# Fitting a nanobody to a helix and a strand on a nucleotidyltransferase domain

A phenylalanine stands out from a helix in the middle of this site, with leucines on one side and polar and basic residues on the other. The target is a polymerase beta nucleotidyltransferase domain-containing protein from unclassified Deltaproteobacteria, and the binder is a nanobody. All structures here are computed models, and the binding outcomes are predictions drawn from them, not measurements.

Target: MDAMKDRFISPETRRSIADMARKRGLSLVVLFGSVAANAARPDSDIDIAVKFGDGDSGLPRILEVQEEISGLFQGREVDLSVLDRADPLFMKKIAEQCEFLYAEPGEAAAFLLTAFRRYQDHRKYLDMEREFAADYVKRIAS

Starting nanobody: DVQLVESGGGLVQPGGSLRLSCAASESGFIGHGMAWYRQGPGEQRELVAVIINGNETYYADSVKGRFTISRDNAKNMVYLLMSNLRPEDTAVYYCNRIMRDPWGQGTQVTVSS

Numbering runs sequentially along each chain, with no antibody scheme. The central phenylalanine is the target's Phe116, covered at the start by the binder's framework residues Tyr37 and Leu47. Nearby, the target's Cys98, Glu99 and Phe100 form a short strand. Every edit is in the binder, and each is made in, and compared with, the best design so far.

## 1. Tyr58Arg

Tyr58, in the binder's CDR2, lies across the target's Phe100, Ala108, Ala109 and Leu112. Placed in the starting design, Tyr58Arg is predicted to shift binding very unfavorably. The model finds no dependable placement for this nanobody. The patch is nonpolar, so trading a ring for a flexible, charged chain probably costs good packing. The starting design stays.

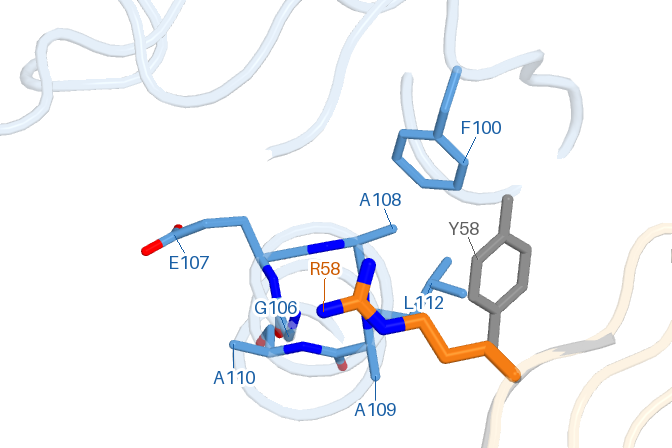
Tyr58Arg laid onto the earlier pose near target Phe100, Ala109 and Leu112, with the old side chain gray, the new one orange and target residues blue. Throughout, dashed lines are the polar contacts of just the one model drawn; some don't hold up in repeat predictions, and the text doesn't count them.

## 2. Ile52Asn/Ile98Pro

The binder's Ile52, in CDR2, touches target Phe100, and its Ile98, in CDR3, touches target Ala95. When both edits are applied, predicted contact with the target strengthens. Asn52 only grazes the target's Cys98 and Glu99, while Pro98 rests against target Glu96. These modest contacts do not explain the gain, and neither edit can be credited alone. Both are carried forward.

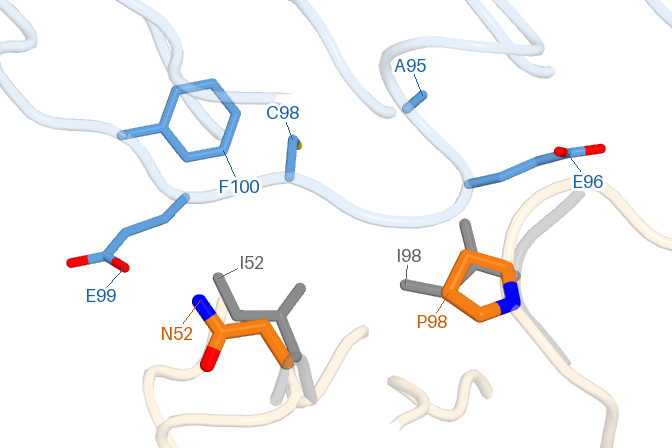
Ile98Pro and Ile52Asn with the target's Ala95, Glu96, Cys98, Glu99 and Phe100.

## 3. His32Leu/Asp101Tyr

The binder's His32, in CDR1, hydrogen-bonds to target Gln97, and Asp101, in CDR3, forms a salt bridge with target Arg123. With this pair, the modelled hold on the target loosens sharply. Leu32 still touches Gln97, and Tyr101 lies against target Tyr119 and Arg123, but both polar links are gone. The lost charge pairing is a plausible cause, though the edits cannot be separated. Neither is kept.

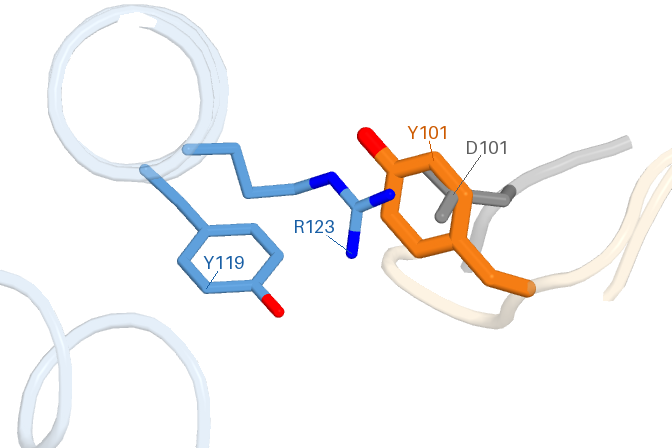
Asp101Tyr beside target Tyr119 and Arg123, with the old binder laid onto the new pose.

## 4. Met99Leu

The binder's Met99, in CDR3, reaches between two target helices, touching Lys92, Ala95 and Glu96 on one and Leu112, Ala115 and Phe116 on the other. In the best design so far, Met99Leu shifts predicted binding far to the unfavorable side. No reliable complex emerges, so there are no new contacts to explain it. With these particular neighbors, the shorter, branched leucine may be unable to span what methionine does. Met99 stays.

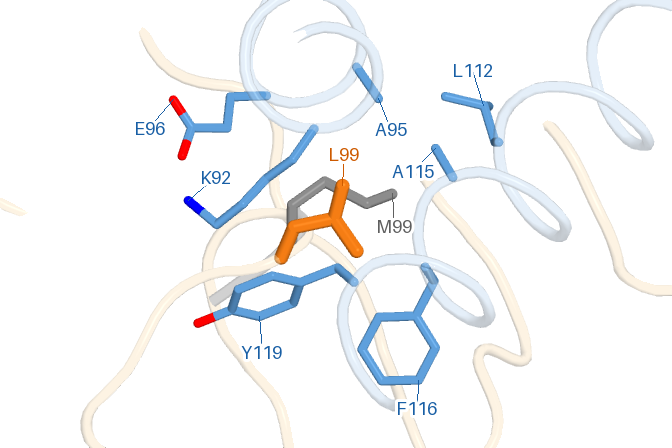
Met99Leu laid onto the earlier pose among target Lys92, Glu96, Ala115 and Phe116.

## 5. Pro98Phe

The binder's Pro98 touches target Glu96. When Pro98Phe is applied, contact with the target is expected to strengthen. The ring reaches the target's Ala95, Leu112 and Phe116, probably covering nonpolar surface that proline leaves open.

The surroundings adjust too. Binder Gly33 gains a backbone-to-backbone hydrogen bond with target Glu96, and binder Gln44 bonds to target Lys124. Binder His32 loses its bond to target Gln97, and the framework gives up some contact with target Leu112 and Phe116. This becomes the best design so far.

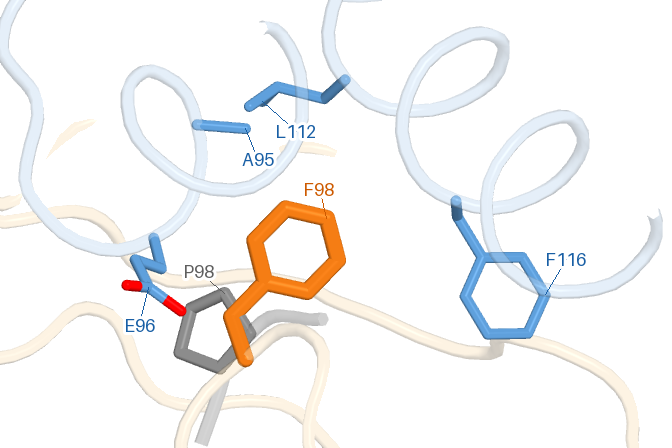
Pro98Phe with the target's Ala95, Glu96, Leu112 and Phe116.

## 6. Tyr58Phe

By now the binder's Tyr58 touches only target Ala109. With Tyr58Phe, the computed hold on the target tightens. Phe58 recovers the whole patch of target Phe100, Ala108, Ala109 and Leu112, although binder Gln44 loses its bond to target Lys124. Only a hydroxyl has been removed, which suggests that a purely nonpolar ring settles more readily on this surface. The edit is kept.

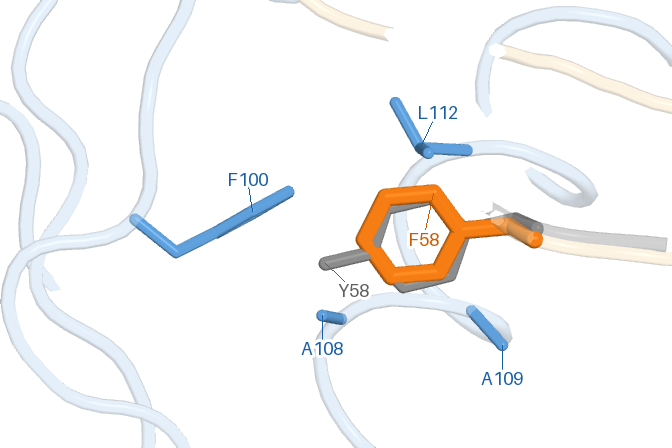
Tyr58Phe against target Phe100, Ala108, Ala109 and Leu112.

## 7. Met99His

The binder's Met99 now touches target Lys92, Glu96, Ala115, Phe116 and Tyr119. Placed in the best design so far, Met99His is predicted to shift binding very unfavorably. His99 sits against target Phe116, Tyr119 and Gln120, having let go of Lys92, Glu96 and Ala115. A rigid, polar ring seems unable to bridge the helices as an aliphatic chain can. The edit is dropped.

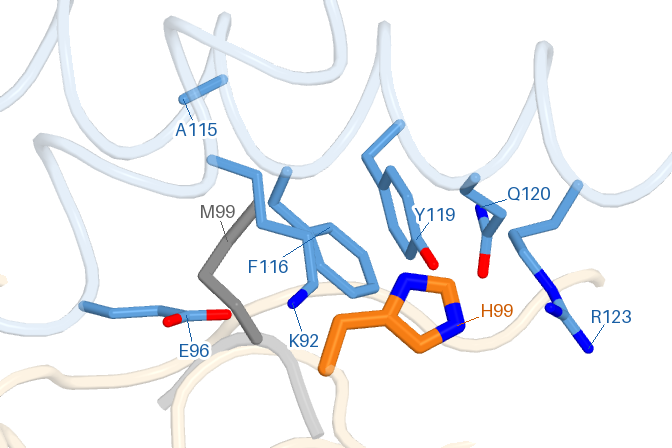
Met99His with target Lys92, Glu96, Phe116, Tyr119 and Gln120.

## 8. Phe58Leu/Phe98Arg

The binder's Phe58 covers the patch around target Phe100 and Ala109, and its Phe98 meets target Ala95 and Phe116; both touch target Leu112. When these edits are applied, predicted contact weakens greatly. The model cannot settle on a bound arrangement. One edit shrinks a ring to leucine and the other brings charge to a nonpolar surface, and either could be responsible. Both phenylalanines stay.

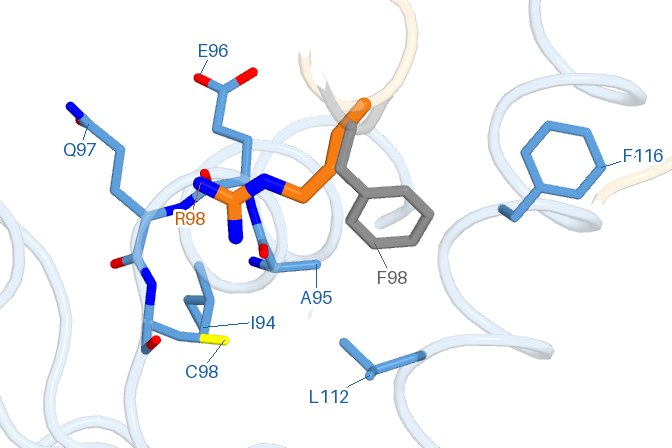
Phe98Arg laid onto the earlier pose near target Ala95, Leu112 and Phe116.

## 9. Gly54His

Gly54, in the binder's CDR2, just brushes target Cys98 and Glu99. With Gly54His, the modelled hold loosens. The histidine hydrogen-bonds to target Lys5 and Glu99, but next door, binder Asn53 loses contact with target Ala36 and Gln97, along with its backbone bond to target Cys98. The new bonds apparently do not repay the disturbance to the loop. Gly54 stays.

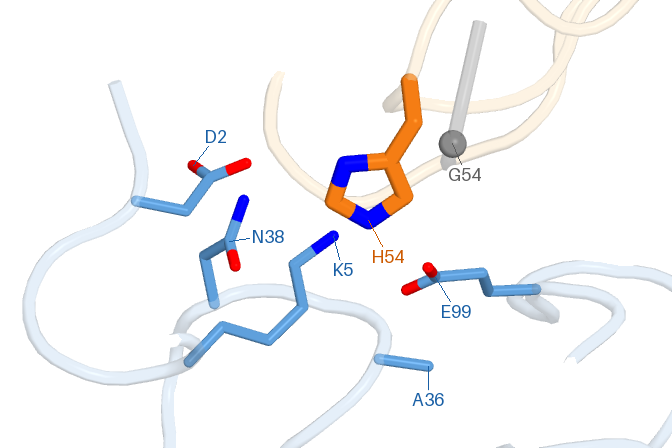
Gly54His with the target's Lys5, Ala36 and Glu99.

## 10. Gly33Leu

Gly33, in the binder's CDR1, makes a backbone-to-backbone hydrogen bond with target Glu96. In the best design so far, Gly33Leu shifts predicted binding unfavorably. The bond survives, and the leucine reaches target Gln97, Cys98 and Leu112. Yet binder Asn53 loses the same contacts as in the previous design, so the added bulk probably nudges CDR2 off the target strand. The edit is not kept.

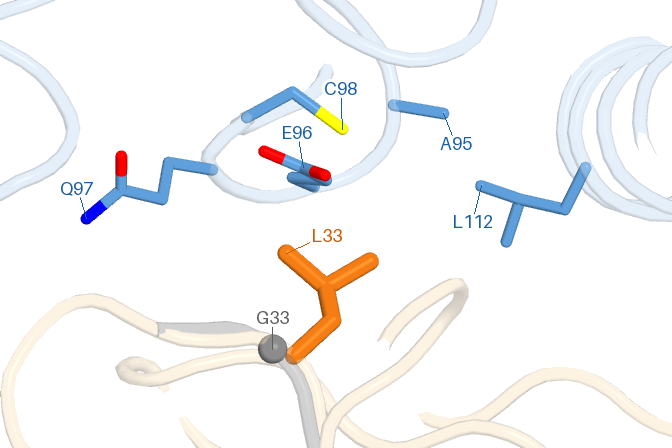
Gly33Leu with target Glu96, Gln97, Cys98 and Leu112.

## 11. Arg100Asn

Arg100, in the binder's CDR3, lies close to the like charge of target Lys92. When Arg100Asn is applied, contact with the target should persist about unchanged. Asn100 removes that close approach of charges and hydrogen-bonds to target Glu96. Any repulsion was presumably mild, perhaps screened by water. Arg100 stays.

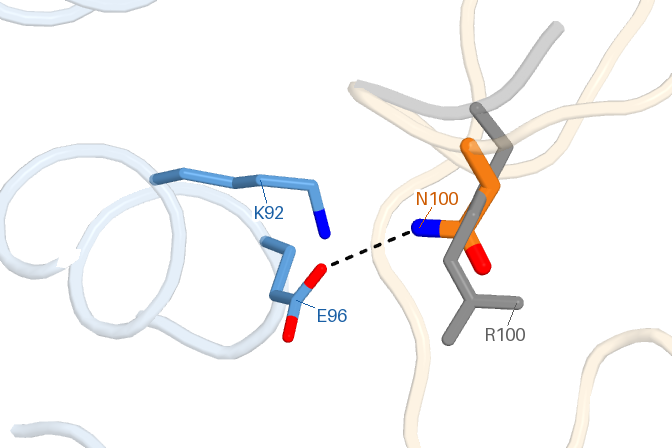
Arg100Asn beside target Lys92 and Glu96.

## 12. Arg100Tyr

Here the same binder arginine, near target Lys92, gives way to an aromatic ring. With Arg100Tyr, the predicted hold is essentially unchanged. Tyr100 rests on target Glu96 and hydrogen-bonds to it, and binder Met99 picks up target Ala95. The extra contact seems to count for little, and the edit is not carried forward.

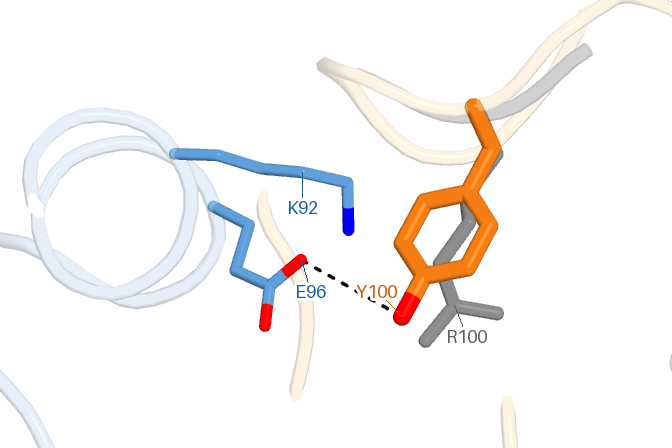
Arg100Tyr beside target Lys92 and Glu96.

## 13. Asn53Phe/Phe58Tyr/Met99Tyr

The binder's Asn53 hydrogen-bonds to the backbone of target Ala36 and Cys98, Phe58 covers the patch by target Phe100, and Met99 bridges the helices. Placed in the best design so far, these edits are predicted to shift binding very unfavorably. The model offers no trustworthy complex. Tyr58 undoes an earlier gain, and rings at 53 and 99 may be too bulky, but the share of each is unknown. All are dropped.

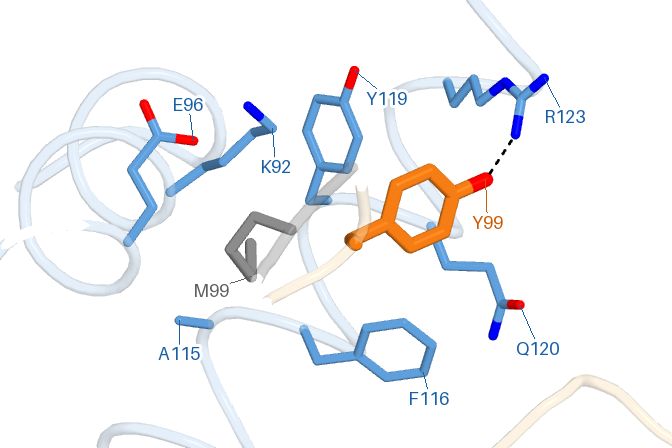
Met99Tyr with target Lys92, Glu96, Ala115, Phe116 and Tyr119.

## 14. Glu56Trp

Glu56, in the binder's CDR2, lies against target Phe100 and hydrogen-bonds to its backbone. When Glu56Trp is applied, contact is expected to weaken greatly. The tryptophan spreads over target Phe100, Ala108, Ala109 and Leu112, but the hydrogen bond is lost. Binder Val50 also leaves target Leu112, and binder Asn53 leaves target Ala36 and Gln97. The indole likely crowds a patch that binder Phe58 already serves. Glu56 stays.

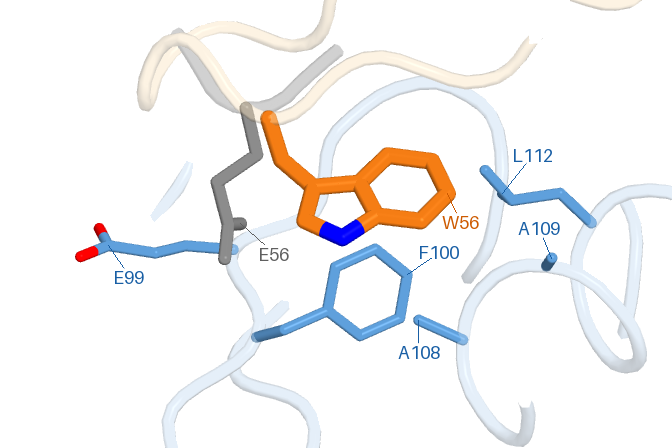
Glu56Trp with target Phe100, Ala108, Ala109 and Leu112.

## 15. Gly31Leu/Asn53Arg/Asp101Arg

The backbone of binder Gly31, in CDR1, bonds to target Gln97, Asn53 bonds to target Ala36 and Cys98, and Asp101 pairs with target Arg123. With these edits, the computed hold loosens sharply. Leu31 has no lasting contact, and Arg53 only skims target Lys5, Ala36 and Asn38. Arg101 finds target Asp127 but sits near the like charge of Arg123. Binder Gly33 and Glu56 lose their hydrogen bonds as well. The polar network appears to unravel, with no single edit clearly to blame, and none is kept.

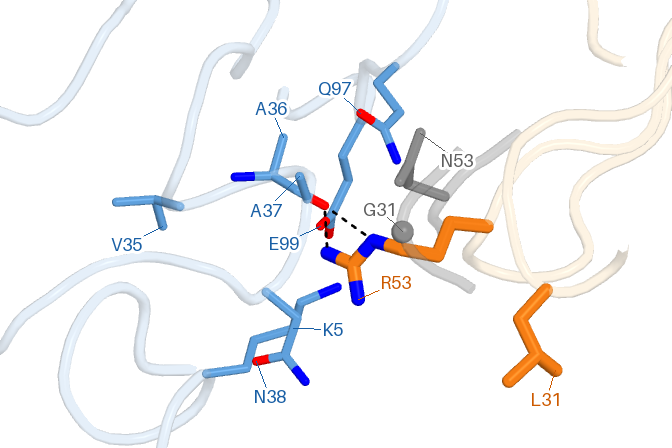
Asn53Arg and Gly31Leu near target Lys5, Ala36, Asn38 and Gln97.

## 16. Arg100Phe

The binder's Arg100 still neighbors target Lys92. In the best design so far, Arg100Phe leaves predicted binding about where it was. The new ring leans on target Glu96, and binder Met99 again reaches target Ala95. Charged, polar and aromatic side chains all fare alike here, suggesting that this one carries little of the interface. Arg100 remains.

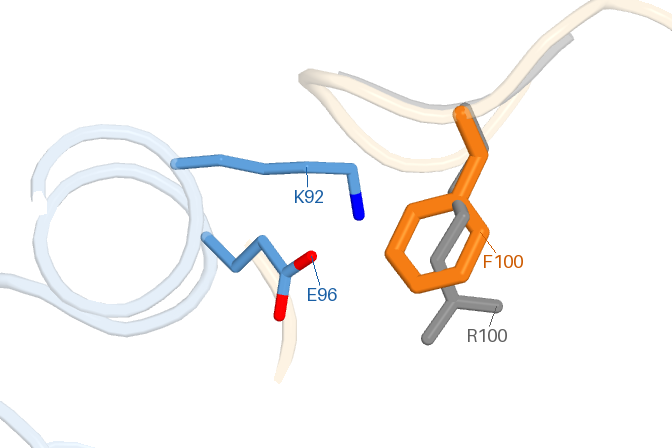
Arg100Phe beside target Lys92 and Glu96.

## 17. Asn53Pro/Phe58Leu

The binder's Asn53 ties CDR2 to target Ala36 and Cys98, and Phe58 spans target Phe100, Ala108, Ala109 and Leu112. When this pair is applied, modelled contact weakens greatly. Pro53, which has no backbone NH to donate, makes only glancing contact with Ala36 and Cys98. Leu58 keeps Ala109 and Leu112 but misses Phe100 and Ala108. Both losses probably contribute, and neither edit is kept.

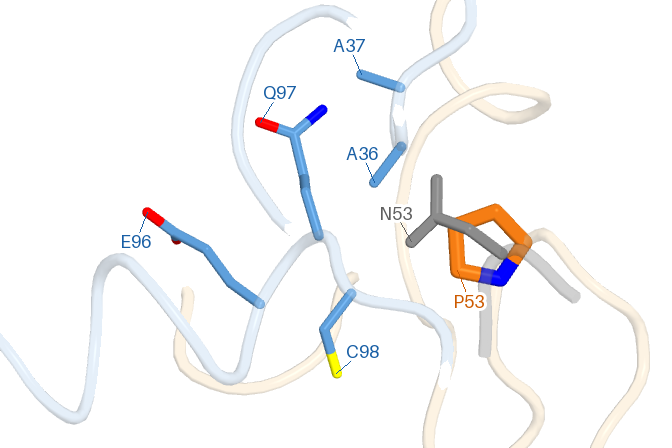
Asn53Pro with target Ala36, Gln97 and Cys98.

## 18. His32Tyr/Asn53Thr/Met99Leu

The binder's His32 rests on target Gln97, Asn53 bonds to the backbone of target Ala36 and Cys98, and Met99 lies between the helices. With these edits, the predicted hold tightens. Tyr32 stays on Gln97, and the small, polar Thr53 preserves the bonds to Ala36 and Cys98. Leu99 contacts target Lys92, Ala115, Phe116 and Tyr119 and adds a backbone hydrogen bond to Lys92.

Met99Leu alone was strongly unfavorable in design 4, when its binder neighbor was Pro98. Phe98 or the accompanying edits may now make it acceptable, but no edit here can be credited separately. All are kept.

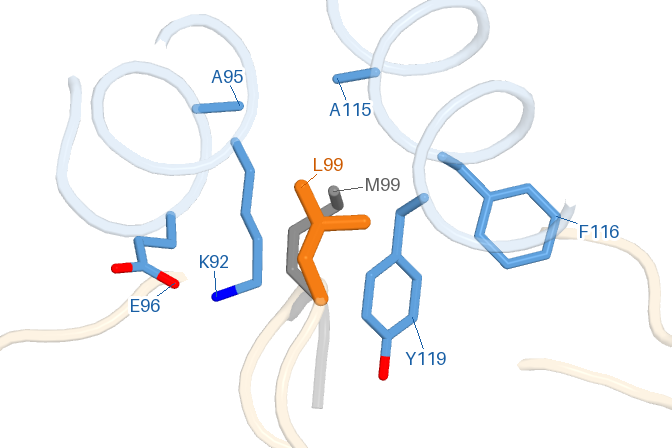
Met99Leu with target Lys92, Ala115, Phe116 and Tyr119.

## What this target wants

Design 18 is the best overall, with a confidently modelled interface and predicted binding far better than at the start. It carries His32Tyr/Ile52Asn/Asn53Thr/Tyr58Phe/Ile98Phe/Met99Leu.

Final nanobody: DVQLVESGGGLVQPGGSLRLSCAASESGFIGYGMAWYRQGPGEQRELVAVINTGNETFYADSVKGRFTISRDNAKNMVYLLMSNLRPEDTAVYYCNRFLRDPWGQGTQVTVSS

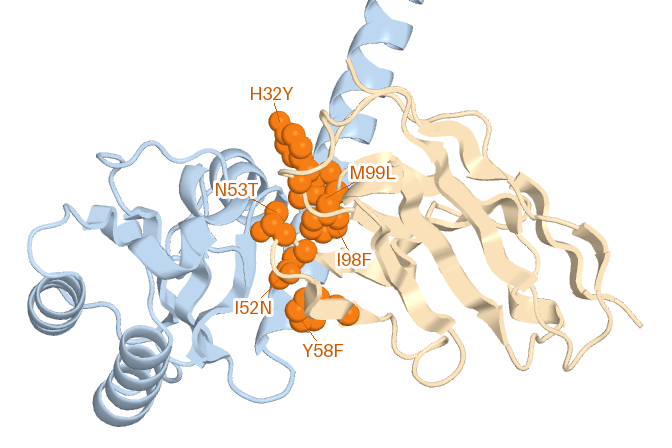
The final complex, with the target pale blue, the binder pale orange and side chains that differ from the start as orange spheres.

The predictions favor nonpolar cover around the target's Leu112 and Phe116. Phenylalanines at binder positions 58 and 98 have the clearest support, since each helps as a single edit, and framework Tyr37, Leu47 and Val50 complete that surface. Binder position 99 suits an aliphatic chain: methionine, or leucine in the right surroundings.

Around that core, the models favor keeping the hydrogen bonds to the target's stretch from Glu96 to Phe100. That means glycines at binder 33 and 54, a small polar residue at 53 and glutamate at 56. Binder Asp101 opposite target Arg123 also looks worth keeping, though it is never changed alone, while binder position 100 tolerates varied side chains.

The predictions argue against charge on the nonpolar patches, rings at binder 99, and added bulk at 33, 54 or 56, where new contacts come at the expense of those holding CDR2 against the target.